# Substitutions in a minibinder against truncated hemoglobin GlbN

The target was the group 1 truncated hemoglobin GlbN of Mycobacterium tuberculosis.

Target sequence: MGLLSRLRKREPISIYDKIGGHEAIEVVVEDFYVRVLADDQLSAFFSGTNMSRLKGKQVEFFAAALGGPEPYTGAPMKQVHQGRGITMHHFSLVAGHLADALTAAGVPSETITEILGVIAPLAVDVTSGESTTAPV

Starting binder sequence: SILRFLIEFAEIILKYYLERNKGLTEEEFMEEVKKVAERLLRQAEERGFSEEEFERFMEEIRRRARRMFRELRQ

Here is the predicted structure of the unmutated complex.
């Protein structure tokens, strides 16, 4: 590939654009947290949490992670989640709820796996700050 | 290592994919497995993996994915 390809057209379409941009992410994040808060294995992590603020930060985070134009202004993912006792089991539940919210929004299965793959390195950062699993 | 953690997360992704796509042949599933594994490695590439680590990761993911397919499709 050369510079000419970039000059004649934009970069490949981001996941952000493929799923419908900022508005689609807002819908997915809202539905995701409805599912998470209904899950008895996860809901206690959010006791005392300002959910409106959290959702806003998660929209910013997902938009940036999926290739959107706006910067993520919150703390690094590792810093935000460090010390919360989050395990791979909890990430499995979270991933399922995200996949379900994306499915409900009409996102194809292949794009859902792509999204989860983008998020997975961040799960490594969060859990590697815990002492509960062997270093991977 | 980080690679073991990524293998576990790949299994989570692939289980959801397989459960939502009931009509997959093993060949079709293994095509998606390759895509998932390669995307995970690309997203984690900044962590400096050797070619040997790439090969072990890919082989381990393939092995676990074939087992998963056979167990969930029995």
């Amino acid at each position: 590939m050369g510079l000419l390809s970039r000059l004649r057209k934009r970069e490949p379409i981001s996941i952000y654009d493929k799923i419908g941009g900022h508005e689609a992410i807002e819908v997915v994040v809202e539905d995701f947290y409805v599912r998470v808060l209904a899950d008895d294995q996860l809901s206690a992590f959010f006791s005392g949490t300002n959910m409106s603020r959290l959702k806003g930060k998660q929209v910013e985070f997902f938009a940036a992670a999926l290739g959107g134009p706006e910067p993520y202004t919150g703390a690094p993912m590792k810093q935000v989640h460090q010390g919360r006792g989050i395990t791979m089991h909890h990430f499995s539940l979270v991933a399922g709820h995200l996949a379900d919210a994306l499915t409900a929004a009409g996102v194809p299965s292949e794009t859902i796996t792509e999204i989860l793959g983008v998020i997975a390195p961040l799960a490594v950062d969060v859990t590697s700050g815990e002492s509960t699993t062997a270093p991977v | 290592s980080i690679l073991r953690f990524l293998i576990e997360f790949a299994e989570i992704i692939l289980k959801y994919y397989l459960e939502r796509n009931k009509g997959l042949t093993e060949e079709e599933f293994m095509e998606e497995v390759k895509k998932v594994a390669e995307r995970l490695l690309r997203q984690a590439e900044e962590r400096g993996f050797s070619e040997e680590e790439f090969e072990r990761f890919m082989e381990e993911i393939r092995r676990r994915a074939r087992r998963m397919f056979r167990e969930l499709r029995q």

Every structure and outcome here was computed from predicted models of the interface, rather than measured.

## Trial 1: E8M

We began in the binder's first helix with E8M, which left predicted affinity essentially unchanged. Glutamate had grazed target M88, while methionine packed against it and target V136. Elsewhere, binder Y17 lost its hydrogen bond to target E110, perhaps offsetting the gain. The starting design remained the parent sequence, the best so far.

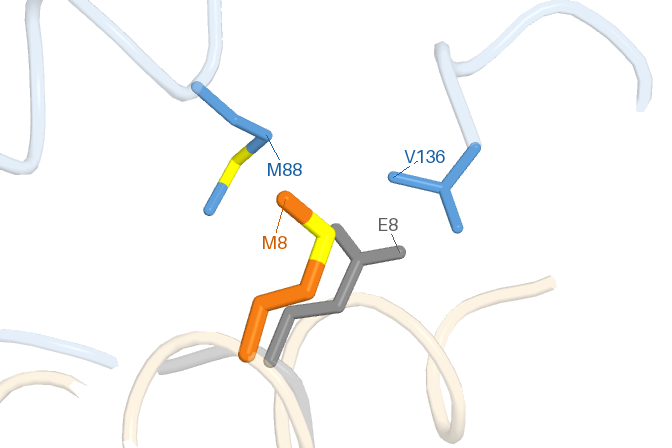
E8M near target M88 and V136, with the old side chain gray, the new one orange and target residues blue. Here and below, any dashes link polar atoms that lie close in one sampled model; the text counts only contacts that most of the models share.

## Trial 2: I2M/F5E/F9M/E31R

With I2M/F5E/F9M/E31R, predicted affinity increased. Binder positions 2 and 5 gave up packing around target V124, and position 31, in the second helix, stayed off the interface. Binder M9 kept phenylalanine's contacts with target M88 and A120 and added F91 and V124. A flexible chain may have suited that hydrophobic patch, though no substitution was isolated. All four entered the parent sequence.

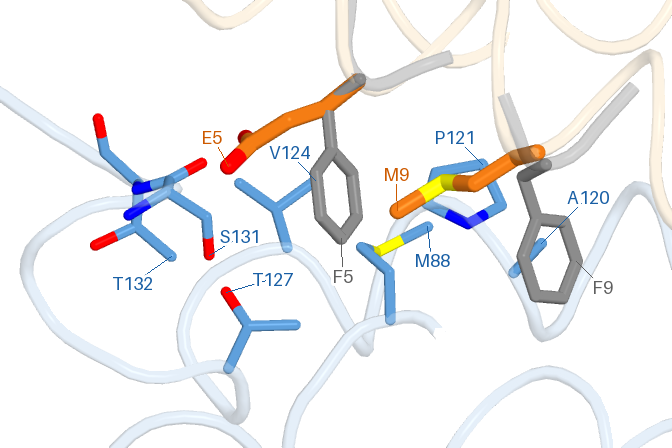
F9M and F5E beside target M88, A120 and V124.

## Trial 3: E8M/Y16E

Predicted affinity held steady under E8M/Y16E. Binder M8 again lay against target M88. Further along the first helix, glutamate only skimmed the surface where tyrosine had hydrogen-bonded to target A99, D100 and T103. Either those bonds mattered little or other gains compensated. Neither substitution was kept.

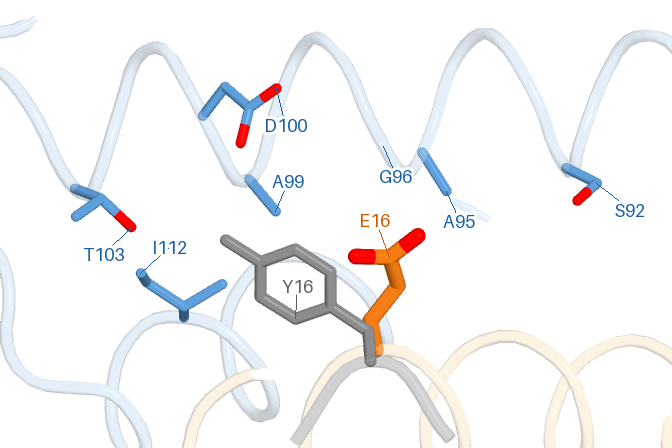
Y16E near target A99, D100 and T103.

## Trial 4: I12L

I12L, in the first helix, decreased predicted affinity and was dropped. Both isomers touched target F91 and S92, so the local contacts offered no explanation. Farther away, binder R47 lost its hydrogen bond to the backbone of target P121.

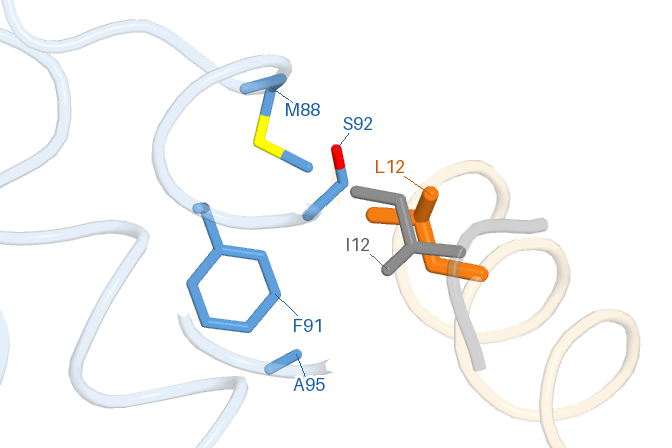
I12L beside target F91 and S92.

## Trial 5: E5M/Y17F

Next came E5M/Y17F, and predicted affinity decreased. Binder M5 gained packing against target V124 and T127. Binder F17 still rested on target S109, E110 and T113, but lacked the hydroxyl that had bonded to E110. That loss may have contributed, and the parent sequence stood.

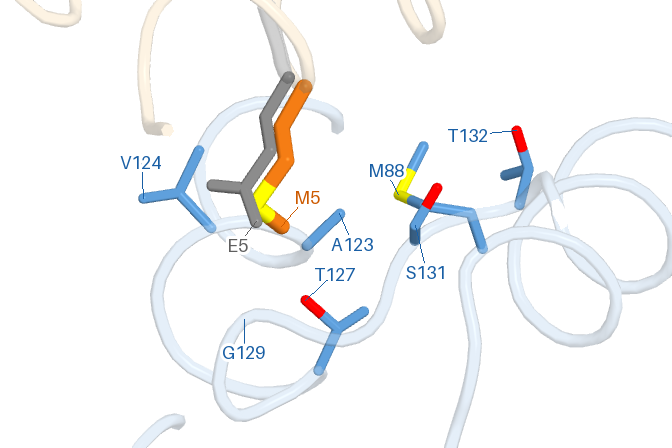
E5M near target M88, V124 and T127.

## Trial 6: Q43M

In the second helix, Q43M brought a decrease in predicted affinity. Glutamine had lain across target V118 and P121, whereas methionine met P121 and V124. A polar side chain may have fitted better here, although distant contacts changed too. Glutamine stayed.

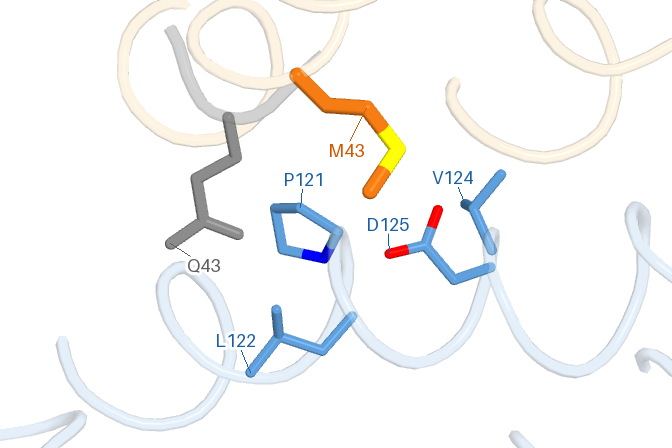
Q43M near target P121 and V124, with the old binder laid onto the new pose.

## Trial 7: Y17Q/R20K

Y17Q/R20K sharply decreased predicted affinity and was discarded. Late in the first helix, binder Y17 had hydrogen-bonded to target E110, and binder R20 to target T103. Losing the aromatic ring and guanidinium group may have loosened this end, but the variant could not be placed reliably enough to tell.

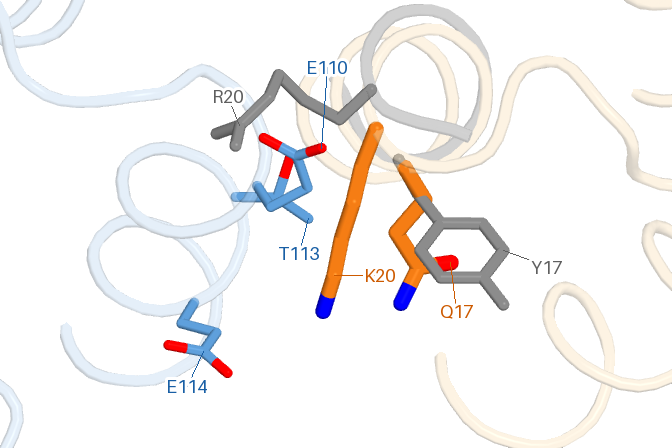
Y17Q/R20K with target E110, T113 and E114, the old binder overlaid on the new pose.

## Trial 8: L40M

The single substitution L40M increased predicted affinity. Like leucine, this second-helix methionine covered target G117 and P121, while neighbouring binder R39 gained packing against target G117 and V118. Glycine leaves room on a helix surface, and an unbranched chain may have settled there more easily. M40 joined the parent sequence.

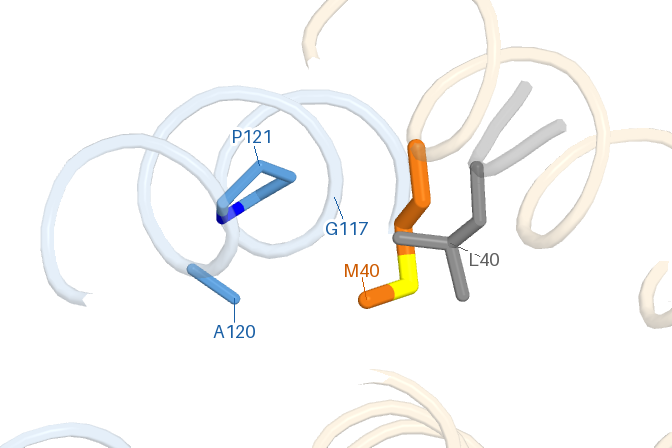
L40M beside target G117, A120 and P121.

## Trial 9: L6A/E8M/R39I/R47Y

Predicted affinity decreased with L6A/E8M/R39I/R47Y, so none was retained. The short alanine lost leucine's contacts with target P121 and V124. Binder Y47 traded a hydrogen bond to the target's P121 backbone for packing against L122, and binder I39 added target E114. The binder also shifted, making blame hard to assign.

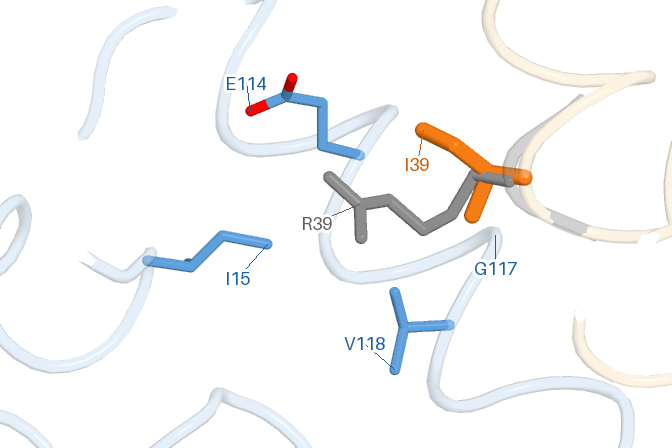
R39I near target E114, G117 and V118.

## Trial 10: I13L/R20H

I13L/R20H, both in the first helix, produced a large decrease in predicted affinity. Leucine kept target L116 but lost T113, and histidine lacked even arginine's light contact with target D100 and T103. The binder moved, breaking its Y17 bond to target E110. Altered branching or shorter reach could have been responsible, and the pair was dropped.

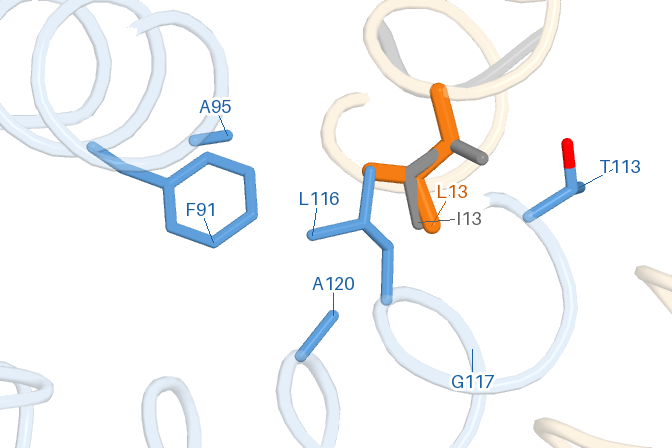
I13L beside target T113 and L116.

## Trial 11: L6R

With L6R alone, predicted affinity decreased steeply. This first-helix leucine had packed against target P121 and V124, whereas arginine merely brushed P121 and the binder shifted. A charged group probably suited that nonpolar surface poorly. The parent sequence kept leucine.

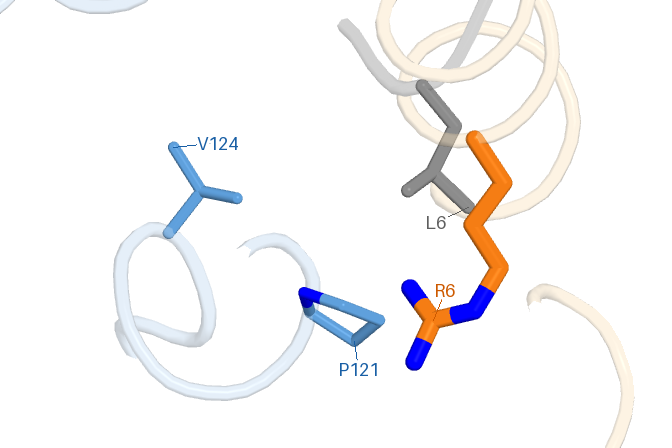
L6R near target P121 and V124.

## Trial 12: M9F/R39T

M9F/R39T made little difference to predicted affinity and was not adopted. Phenylalanine preserved methionine's hydrophobic contacts and added target T127, while threonine touched target G117 and V118, as arginine had. The similar packing fitted the similar outcome.

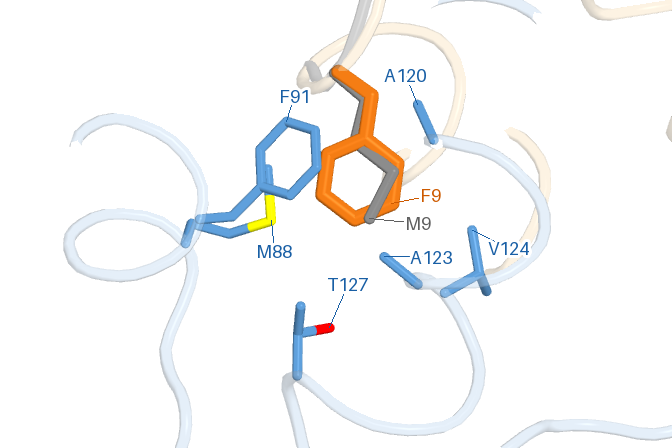
M9F among target M88, F91, A120 and V124, with the old binder superimposed on the new pose.

## Trial 13: M9Y/E46D

After M9Y/E46D, predicted affinity decreased greatly. Tyrosine kept the packing and added hydrogen bonds to target T127 and the A123 backbone, while binder position 46, in the second helix, made no lasting contact either way. Burying a hydroxyl may have cost more than those bonds repaid, or aspartate may have weakened the helix. Both were discarded.

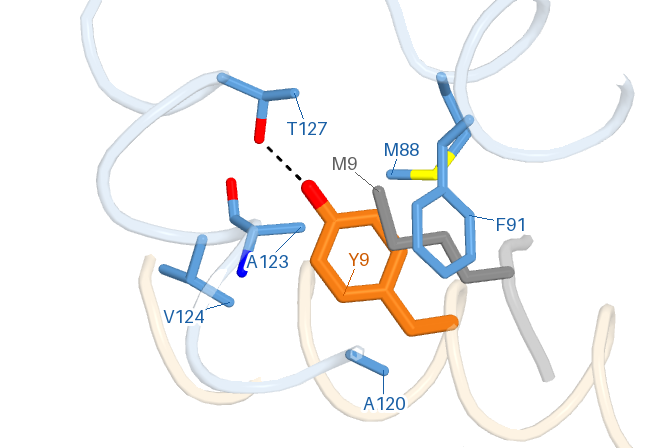
M9Y among target M88, F91, A123 and T127.

## Trial 14: Y16I/F49P

Y16I/F49P led to a large decrease in predicted affinity and was set aside. Tyrosine had touched target A99 and bonded to D100; isoleucine met target A95 and L116 in a shifted pose. Binder position 49 sat in a loop off the interface, where proline's restricted backbone could have disturbed the arrangement of the helices.

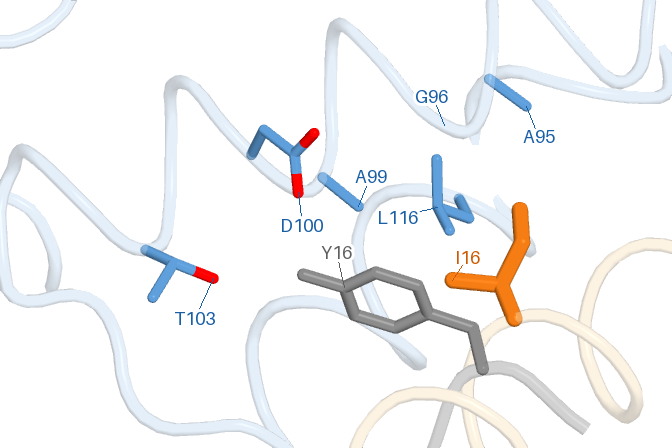
Y16I near target A95, A99, D100 and L116.

## Trial 15: Y16I/R39T

Y16I/R39T increased predicted affinity and became the parent sequence. Binder I16 packed against target A95, and binder T39 kept target G117 and V118. Nearby, binder R20 gained contact with target A99, and binder N21 bonded to target S109. Neither substitution was tested alone, but the result pointed to proline as the likelier problem in trial 14.

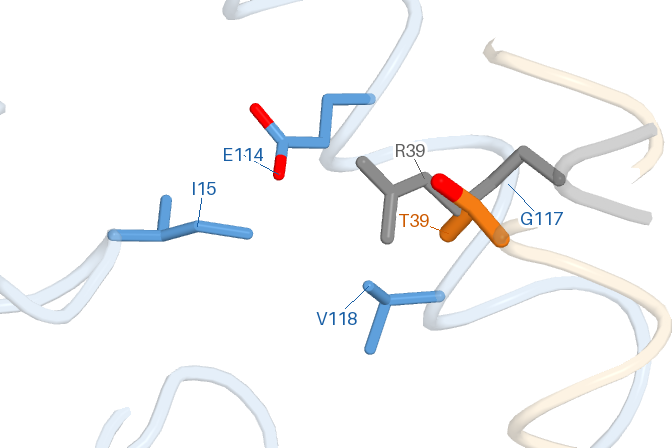
R39T beside target G117 and V118.

## Trial 16: I12W/Y17A/Q43Y/F54L

Predicted affinity decreased sharply with I12W/Y17A/Q43Y/F54L, which was rejected. No reliable pose emerged, so explanations remained tentative. Tryptophan may have crowded target F91 and S92, and alanine could not bond to target E110. Binder position 43 also grew bulkier, while third-helix F54, which had been off the interface, may have supported the fold.

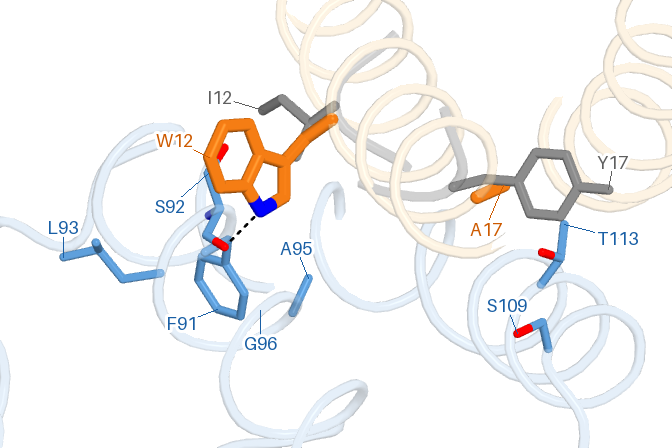
I12W and Y17A with target F91, S92, S109 and T113.

## Trial 17: M9I

M9I caused a large decrease in predicted affinity, and methionine stayed. Both residues contacted target M88, F91, A120 and V124, but binder E5, L6 and E8 each lost packing. Isoleucine branches close to the backbone, which may have kept this stretch of the first helix from seating well.

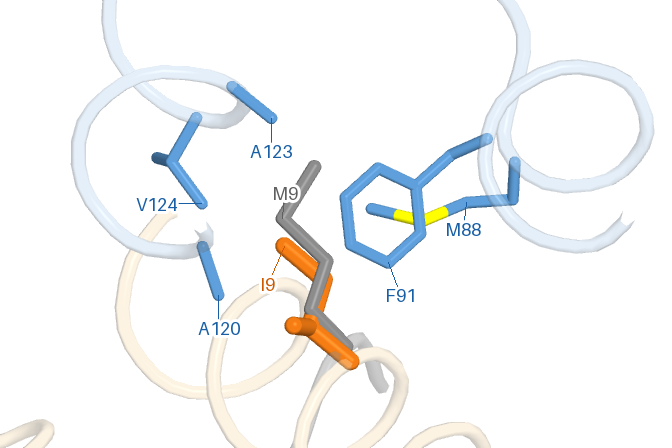
M9I among target M88, F91, A120 and V124.

## What the predictions favored

The best design came from trial 15. It carried I2M/F5E/F9M/Y16I/E31R/R39T/L40M, and its predicted affinity was far above that of the start.

Final binder sequence: SMLRELIEMAEIILKIYLERNKGLTEEEFMREVKKVAETMLRQAEERGFSEEEFERFMEEIRRRARRMFRELRQ

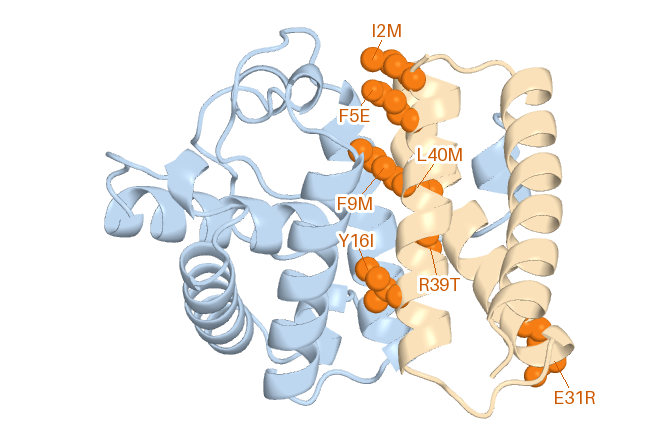
The final complex, with the target pale blue, the binder pale orange and side chains that differ from the start as orange spheres.

So what did this target want? The predictions favored a closely fitted hydrophobic face on the binder's first helix: leucine at 6 against target P121 and V124, methionine or perhaps phenylalanine at 9 against target M88, F91 and A120, and isoleucines at 12, 13 and 16 against target F91, L116 and A95, respectively. On the second helix, they favored methionine at 40 over target G117, with threonine accepted at 39 and glutamine preferred to methionine at 43.

Polar contacts flanked that face in the final model. Binder Y17 hydrogen-bonded to target E110, and binder R20 and R47 formed salt bridges with target D100 and D125. Every variant replacing one of these had lower predicted affinity, though always alongside other substitutions.

The predictions argued against arginine at binder position 6, isoleucine at 9 and leucine at 12, and less certainly against tyrosine at 9 and proline at 49. Shape appeared to matter as much as hydrophobicity, since even swaps between similar nonpolar residues moved predicted affinity in both directions.